Minibinder variants against a cyanobacterial HEAT repeat protein

The target is a HEAT repeat domain-containing protein from Cyanophyceae.

Target sequence: MTFEAAIAYTETLRVRKDLEASQLKSEIEALIKTSNGARGFFVSFLTGEWELADIPSEAIIQALQAEPNAIAELLVKNLAMSTAMAITHQRNGNLEQAHGSERVAKRTALLIEKVDLPEVRAIAVQMQNSAIFNTGDYKAFLEKWGYDAEQKQAIANVLTITS

Starting binder sequence: MSREEARAVVEALYRAFRAFVPAGRNPFAFENLGFDPNGRLRFDLDELSDEEAIERLVAFFRR

All structures and effects on binding described here are computed from predictions of the interface, not measured.

1. The first variant gives the binder serine in place of Arg15, leucine in place of Val21, phenylalanine in place of Pro22 and histidine in place of Val58. Arg15, on the first helix, hydrogen-bonds to the target's Thr47. In the following loop, Pro22 rests on target Met85 and Trp145, which Val21 only grazes, while Val58 makes no stable contact. Predicted binding is weaker, and the binder cannot be placed reliably. Serine may be too short to reach Thr47, though any of the edits could contribute.

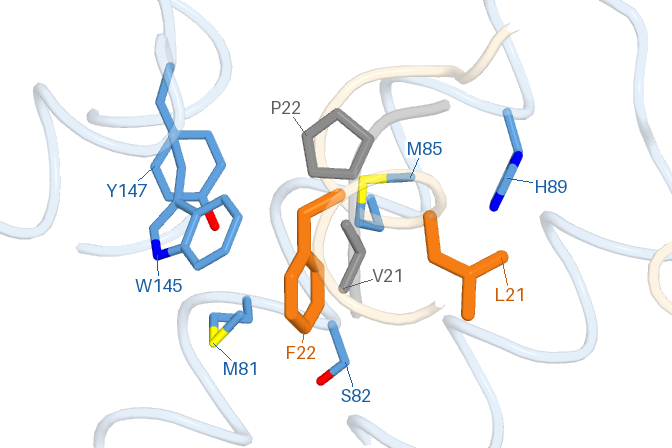
Phenylalanine in place of Pro22 and leucine in place of Val21, overlaid on the earlier pose, with old side chains gray, new ones orange and target residues, including Met85 and Trp145, blue. The close-ups each come from a single predicted structure, whose polar contacts are dashed; some don't hold up in repeat predictions, and the text doesn't count them.

2. Valine goes in place of Met1, which touches target Glu4, and leucine in place of Val9, a helix residue lying against target Glu4, Ile7 and Ala8. The pair is disfavored by the calculation. No dependable pose emerges, perhaps because the longer leucine crowds the target helix.

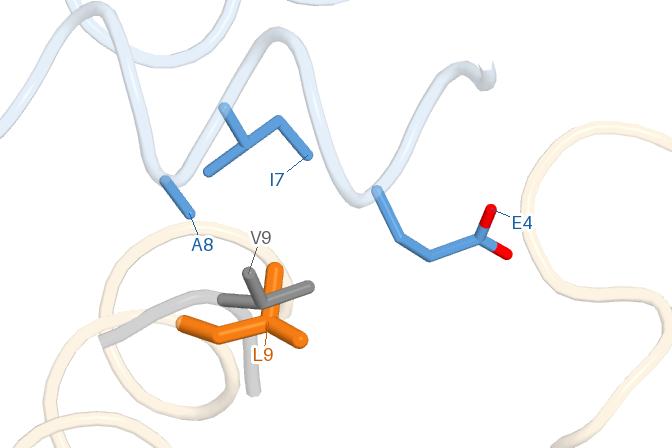
Leucine in place of Val9, beside target Glu4, Ile7 and Ala8.

3. Two small residues on the first helix grow, with isoleucine in place of Ala16 and glutamine in place of Ala19. Ala16 sits against target Val43, and Ala19 hydrogen-bonds through its backbone to target Ser101. The modelled interaction gets weaker, leaving the binder's position uncertain. Alanine lets helices approach closely, so a branched side chain at position 16 may hold them apart.

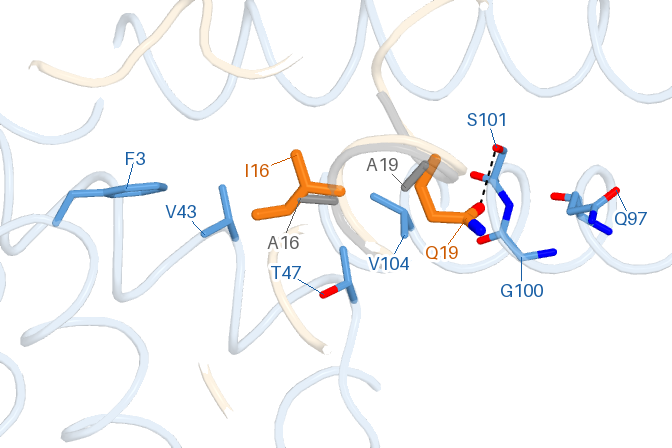
Glutamine in place of Ala19 and isoleucine in place of Ala16, with target Val43, Thr47, Ser101 and Val104.

4. This variant has valine in place of Leu13, which contacts target Phe3 and Ile7, and glutamine in place of Arg25, a loop residue that bonds to the backbone of target Lys144 and leans on Trp145. The change is predicted to be neutral, and it is not kept. Valine only brushes its partners, while glutamine holds Trp145 but loses the hydrogen bond, suggesting that neither diminished contact is essential.

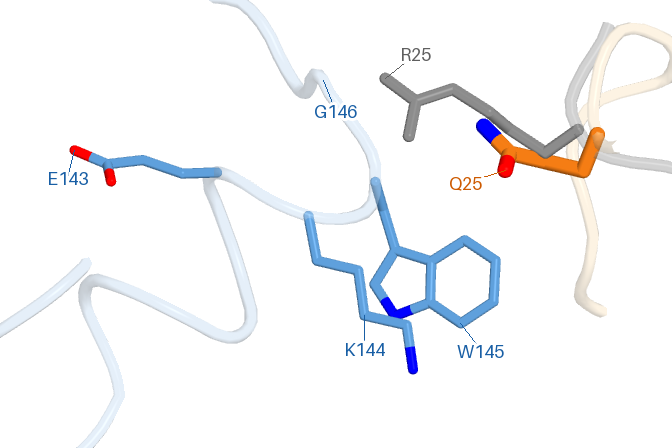
Glutamine in place of Arg25, near target Lys144 and Trp145.

5. Next come leucine in place of Val9, glutamine in place of Arg18, valine in place of Pro22 and serine in place of Phe61. On the target, Val9 meets Glu4, Ile7 and Ala8, Arg18 meets His89 and Gln97, and Pro22 meets Met85 and Trp145. Phe61, on the binder's second helix, has no regular partner. The combination is computed to be unfavorable and yields no trustworthy pose. It shares Leu9 with variant 2, which casts suspicion on that edit without isolating it.

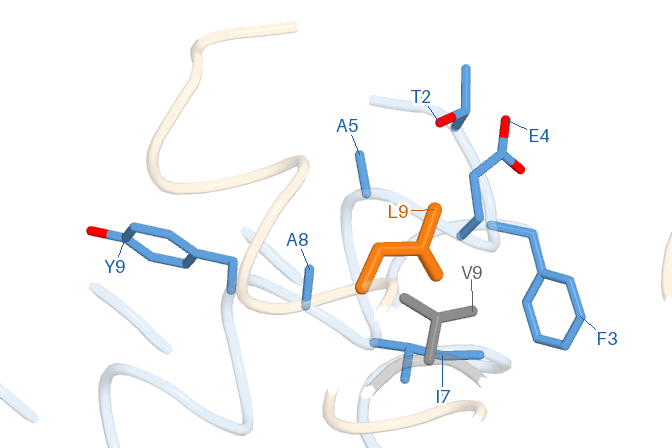
Leucine in place of Val9, overlaid on the earlier pose near target Glu4, Ile7 and Ala8.

6. The first helix receives isoleucine in place of Val9, lysine in place of Arg15, leucine in place of Ala19 and lysine in place of Phe20. The first three meet the target around Ile7, Thr47 and Ser101 respectively, and Phe20 nestles among its Asn78, Met81, Ser82 and Val104. Predicted binding is weaker, with no settled placement. Burying a charge in the partly greasy site around position 20 is one plausible cost.

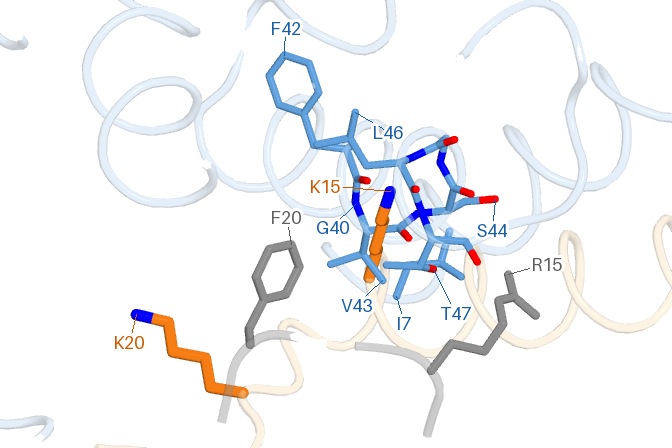
Lysine in place of both Phe20 and Arg15, overlaid on the earlier pose, with target Val43, Ser44 and Thr47.

7. Here the binder has asparagine in place of Arg18, glutamate in place of Phe20, aspartate in place of Ile54 and isoleucine in place of Phe61. Arg18 contacts target His89 and Gln97, Phe20 occupies the site by target Met81, and the other two have no lasting target contacts. The variant is predicted to be deleterious, and its pose is unresolved. Position 20 may again resist a charge, and aspartate could also unsettle the binder's second helix.

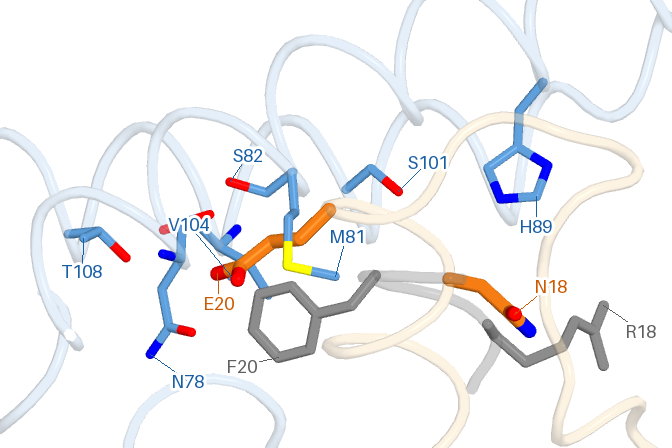
Glutamate in place of Phe20 and asparagine in place of Arg18, overlaid on the earlier pose near target Met81, His89 and Val104.

8. Leucine goes in place of Phe20, which touches target Asn78, Met81, Ser82 and Val104, and proline in place of Ala23, a loop residue without a stable partner. The modelled interaction gets stronger, making this the best design so far. Leu20 retains only Met81 and Ser82, while Pro23 reaches target Thr88. Proline may help through that contact or by stiffening the loop, but the two edits, both carried forward, are not tested separately.

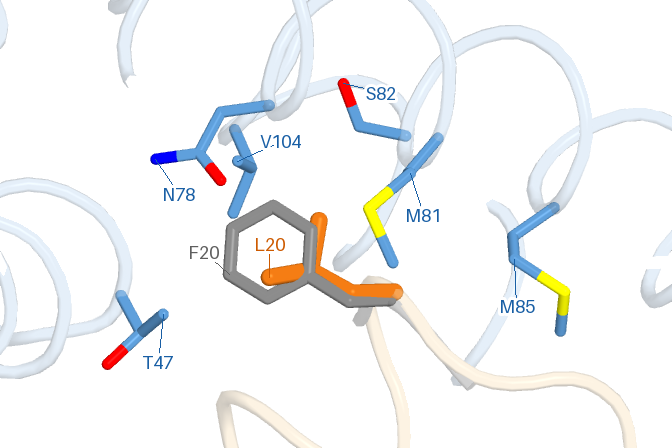
Leucine in place of Phe20, among target Asn78, Met81, Ser82 and Val104.

9. That design now takes glycine in place of Ala16, which rests on target Val43, and asparagine in place of Leu20, which rests on target Met81 and Ser82. Predicted binding is much weaker, and no reliable arrangement is found. Both edits remove nonpolar surface and both residues are poor helix formers, so packing and helix stability may suffer together.

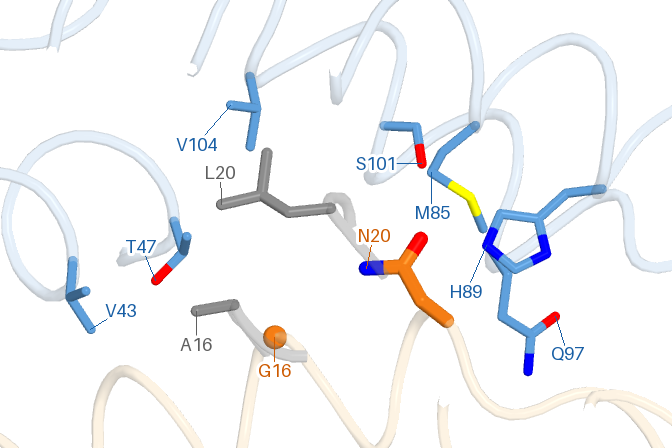
Asparagine in place of Leu20 and glycine in place of Ala16, overlaid on the earlier pose near target Val43, Met85 and Val104.

10. In the binder's loop, tryptophan comes in place of Val21 and isoleucine in place of Pro22. Val21 skims target Met85 and Trp145, and Pro22 lies against both. These edits are disfavored by the calculation. Trp21 contacts target Met81 and Trp145, Ile22 keeps only Met85, and binder Ala8 gains target Glu11. The new contacts may fail to make up for the loop shape that proline sets.

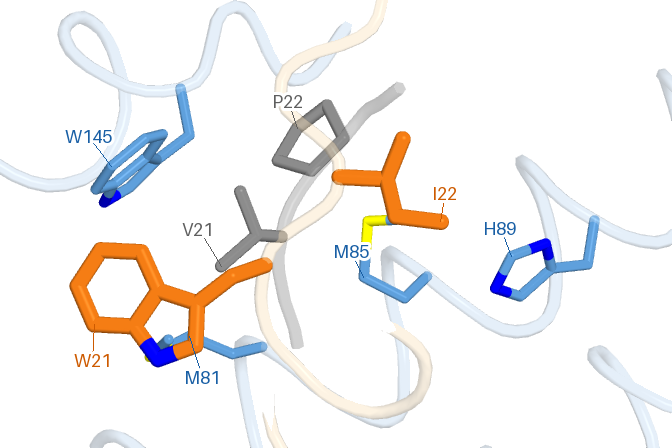
Isoleucine in place of Pro22 and tryptophan in place of Val21, with target Met81, Met85 and Trp145.

11. Arginine goes in place of binder Ala8, which just reaches target Glu11, and lysine in place of Arg18, the partner of target His89 and Gln97. Predicted binding is about the same, so neither edit is kept. Arg8 settles against Glu11, while Lys18 loses Gln97 but still bonds to His89. That bond uses the binder's backbone, which probably explains why it survives the swap.

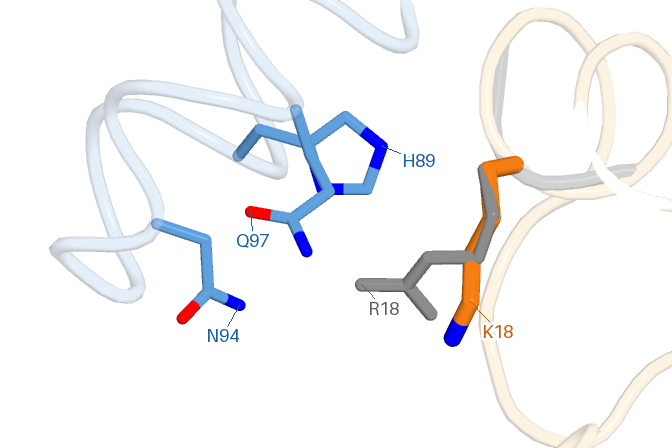
Lysine in place of Arg18, beside target His89, Asn94 and Gln97.

12. This variant pairs serine in place of Arg15, which bonds to target Thr47, with isoleucine in place of Val21, which lightly contacts target Met85 and Trp145. It is computed to be strongly unfavorable, with no convincing pose. As in variants 1 and 6, losing arginine's reach and hydrogen bonds is a likely cause, although extra bulk at position 21 could also matter.

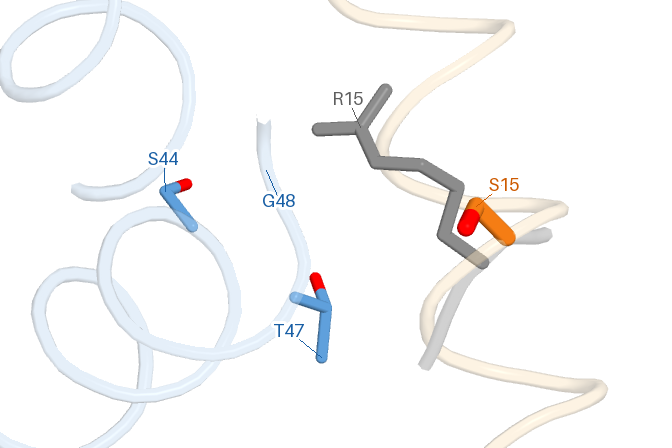
Serine in place of Arg15, near target Ser44, Thr47 and Gly48.

13. The edits are leucine in place of Glu5, alanine in place of Val10, phenylalanine in place of Leu20 and tyrosine in place of Phe30. Glu5 grazes target Ala8, Leu20 touches target Met81 and Ser82, and the others have no consistent partner. The set is favored by the calculation and becomes the best design so far. On the target, Leu5 covers Ala8 and Thr12, Phe20 regains Asn78 and Val104, and Tyr30 meets Lys144 and Trp145. The pose shifts, with binder Glu31 forming a salt bridge to target Lys77 and a backbone bond to Arg39, and binder Asn32 bonding to target Asn78. Binder Met1 and Val9 leave target Glu4. Broader packing and a more engaged loop probably help, but no single edit can take the credit.

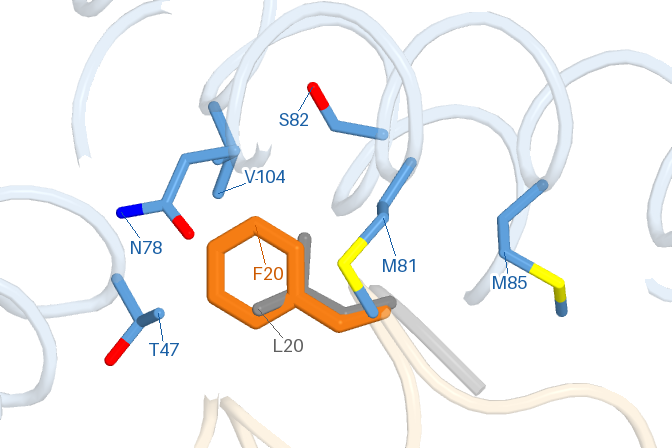
Phenylalanine in place of Leu20, among target Asn78, Met81, Ser82 and Val104.

14. Onto that design go tyrosine in place of Ala12, phenylalanine in place of Ala16, histidine in place of Arg18 and serine in place of Gly34. On the target, Ala12 skims Ile7, Glu11, Val43 and Thr47, Ala16 meets Val43, Arg18 meets His89 and Gln97, and Gly34 brushes Phe3, Asn36 and Arg39. The modelled interaction gets weaker. Tyr12 adds packing and a hydrogen bond to target Glu11, but the binder moves. Its Arg15 gains a salt bridge to target Glu49, yet loses a bond to Thr47 and nears the like-charged Arg103, and its Tyr30 leaves target Trp145. The larger rings may be levering the helix out of position.

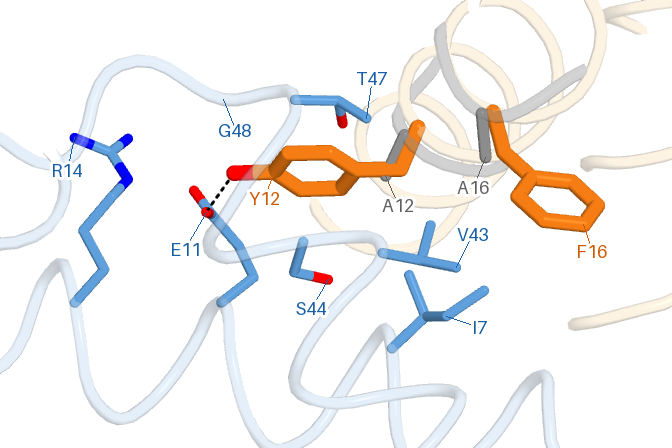
Tyrosine in place of Ala12 and phenylalanine in place of Ala16, with target Ile7, Glu11, Val43 and Thr47.

15. The loop takes threonine in place of Ala29, which is in faint contact with target Lys144, and serine in place of Tyr30, which lies against target Lys144 and Trp145. The pair is predicted to be neutral and is not carried forward. Neither new residue holds the target, and binder Glu31 and Asn32 lose their polar links to it. The contacts do not explain why this costs so little.

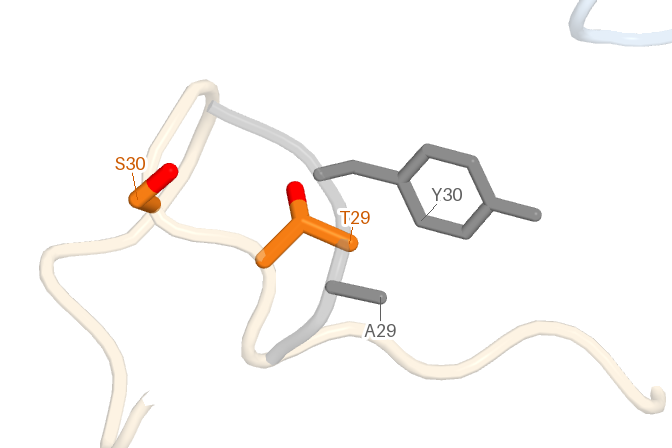
Serine in place of Tyr30 and threonine in place of Ala29, with the old binder overlaid on the new pose and no target residue near enough to draw.

16. Tryptophan goes in place of Leu5, which covers target Ala8 and Thr12, and isoleucine in place of Tyr30, the neighbor of target Lys144 and Trp145. Predicted binding is weaker. Trp5 trades Thr12 for target Ala5, Ile30 only grazes target Arg39, and binder Val9 regains target Glu4. Since variant 15 tolerates losing Tyr30, the trouble may be tryptophan's bulk or isoleucine's branched shape in the loop.

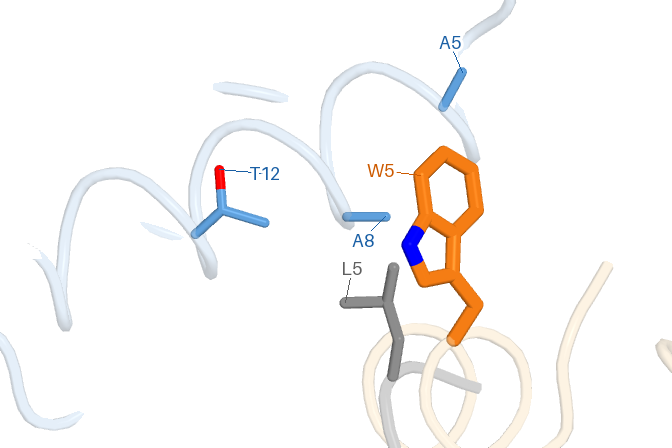
Tryptophan in place of Leu5, beside target Ala5, Ala8 and Thr12.

17. Methionine comes in place of Ala19, whose backbone bonds to target Ser101, and tryptophan in place of Glu31, which links to target Arg39 and Lys77. The modelled interaction is essentially unchanged, and the best design so far stands. Met19 keeps its bond and spreads over target Gln97, Gly100, Ser101 and Val104. Trp31 finds no stable partner, and binder Asn32 loses its bond to target Asn78, so gains on the helix may offset losses in the loop.

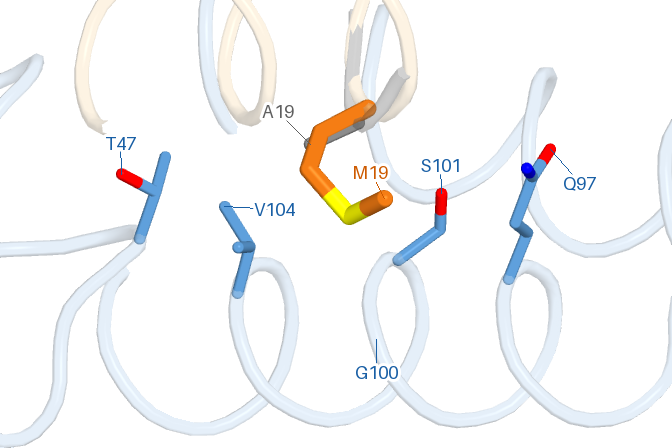
Methionine in place of Ala19, with target Gln97, Gly100, Ser101 and Val104.

18. This variant has phenylalanine in place of Leu33, a loop residue touching target Phe3, and glutamate in place of Asp50, on the second helix with no regular target contact. It is strongly favored by the calculation and becomes the best design so far. Phe33 spans target Phe3 and Val43, binder Tyr30 gains hydrogen bonds to the backbone of target Lys77 and Asn78, and binder Glu31 presses against Lys77. Glu50 stays out of contact, so the likelier explanation is that the ring fills a nonpolar patch and seats the loop, though the edits are only tested together.

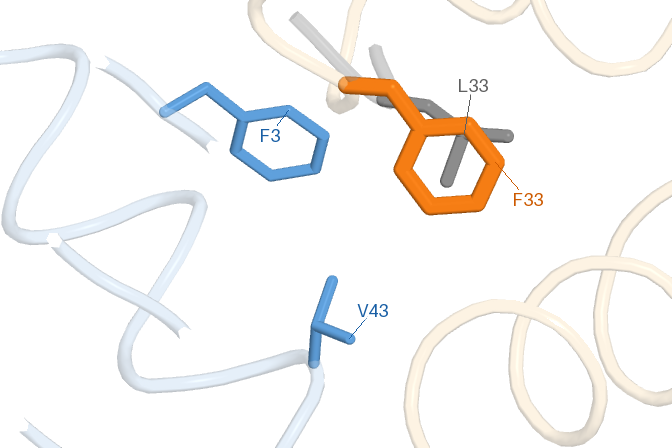
Phenylalanine in place of Leu33, beside target Phe3 and Val43.

19. Methionine goes in place of Leu5, which contacts target Ala8 and Thr12, and phenylalanine in place of Ala16, which contacts target Val43. Predicted binding is far weaker. Met5 keeps only Ala8, Phe16 touches target Val43 and Thr47, and binder Tyr30 loses its hydrogen bonds to target Lys77 and Asn78. A second ring at Val43 may crowd the binder's Phe33 and disturb the loop, and reduced packing at position 5 could add to the cost.

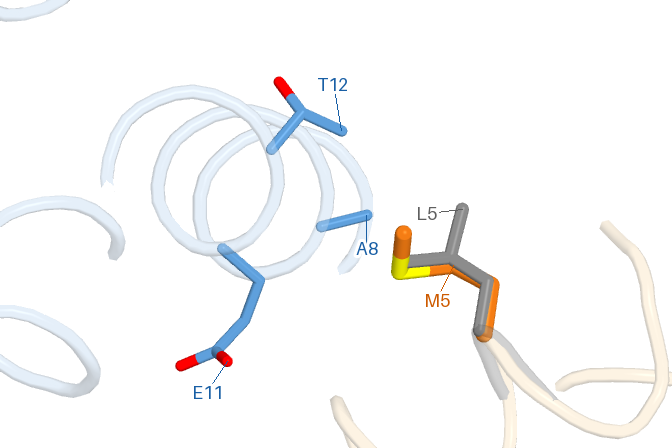
Methionine in place of Leu5, near target Ala8, Glu11 and Thr12.

The best design overall is variant 18, with a confidently modelled interface and far stronger predicted binding than the start. It differs from the starting binder by Leu5, Ala10, Pro23, Tyr30, Phe33 and Glu50.

Final binder sequence: MSRELARAVAEALYRAFRAFVPPGRNPFAYENFGFDPNGRLRFDLDELSEEEAIERLVAFFRR

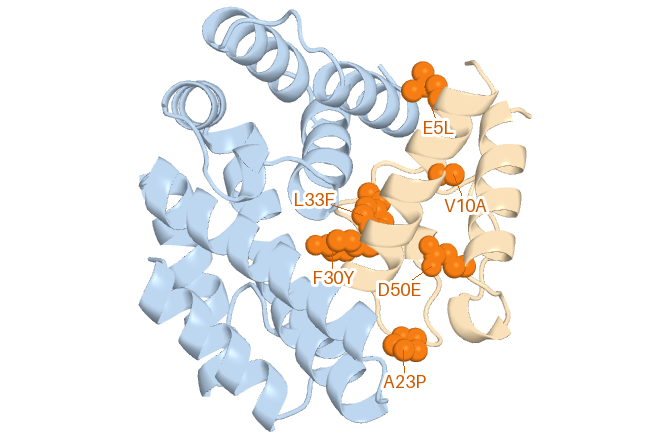
The whole final complex, with the target pale blue, the binder pale orange and side chains that differ from the start as orange spheres.

The predictions favor a first helix with closely fitted nonpolar side chains: Leu5 on target Ala8 and Thr12, Val9 on target Ile7 and Ala8, a small Ala16 on target Val43, and phenylalanine or leucine at position 20 by target Met81. Binder Arg15 supplies a polar anchor at target Thr47. Positions 18 and 19 bond through their backbones and tolerate lysine and methionine respectively.

In the binder's loop, the predictions favor prolines at 22 and 23, against target Met85, Trp145 and Thr88, and an aromatic ring at 33, across target Phe3 and Val43. Binder Tyr30, Glu31 and Asn32 add polar links around target Lys77 and Asn78, although variants lacking those links are computed to be neutral before Phe33 arrives.

Because the edits come in groups, what to avoid is an inference. The calculations point away from charged or polar residues at binder position 20, larger ones at 9 or 21, glycine or bulk at 16, and replacing Arg15 or Pro22.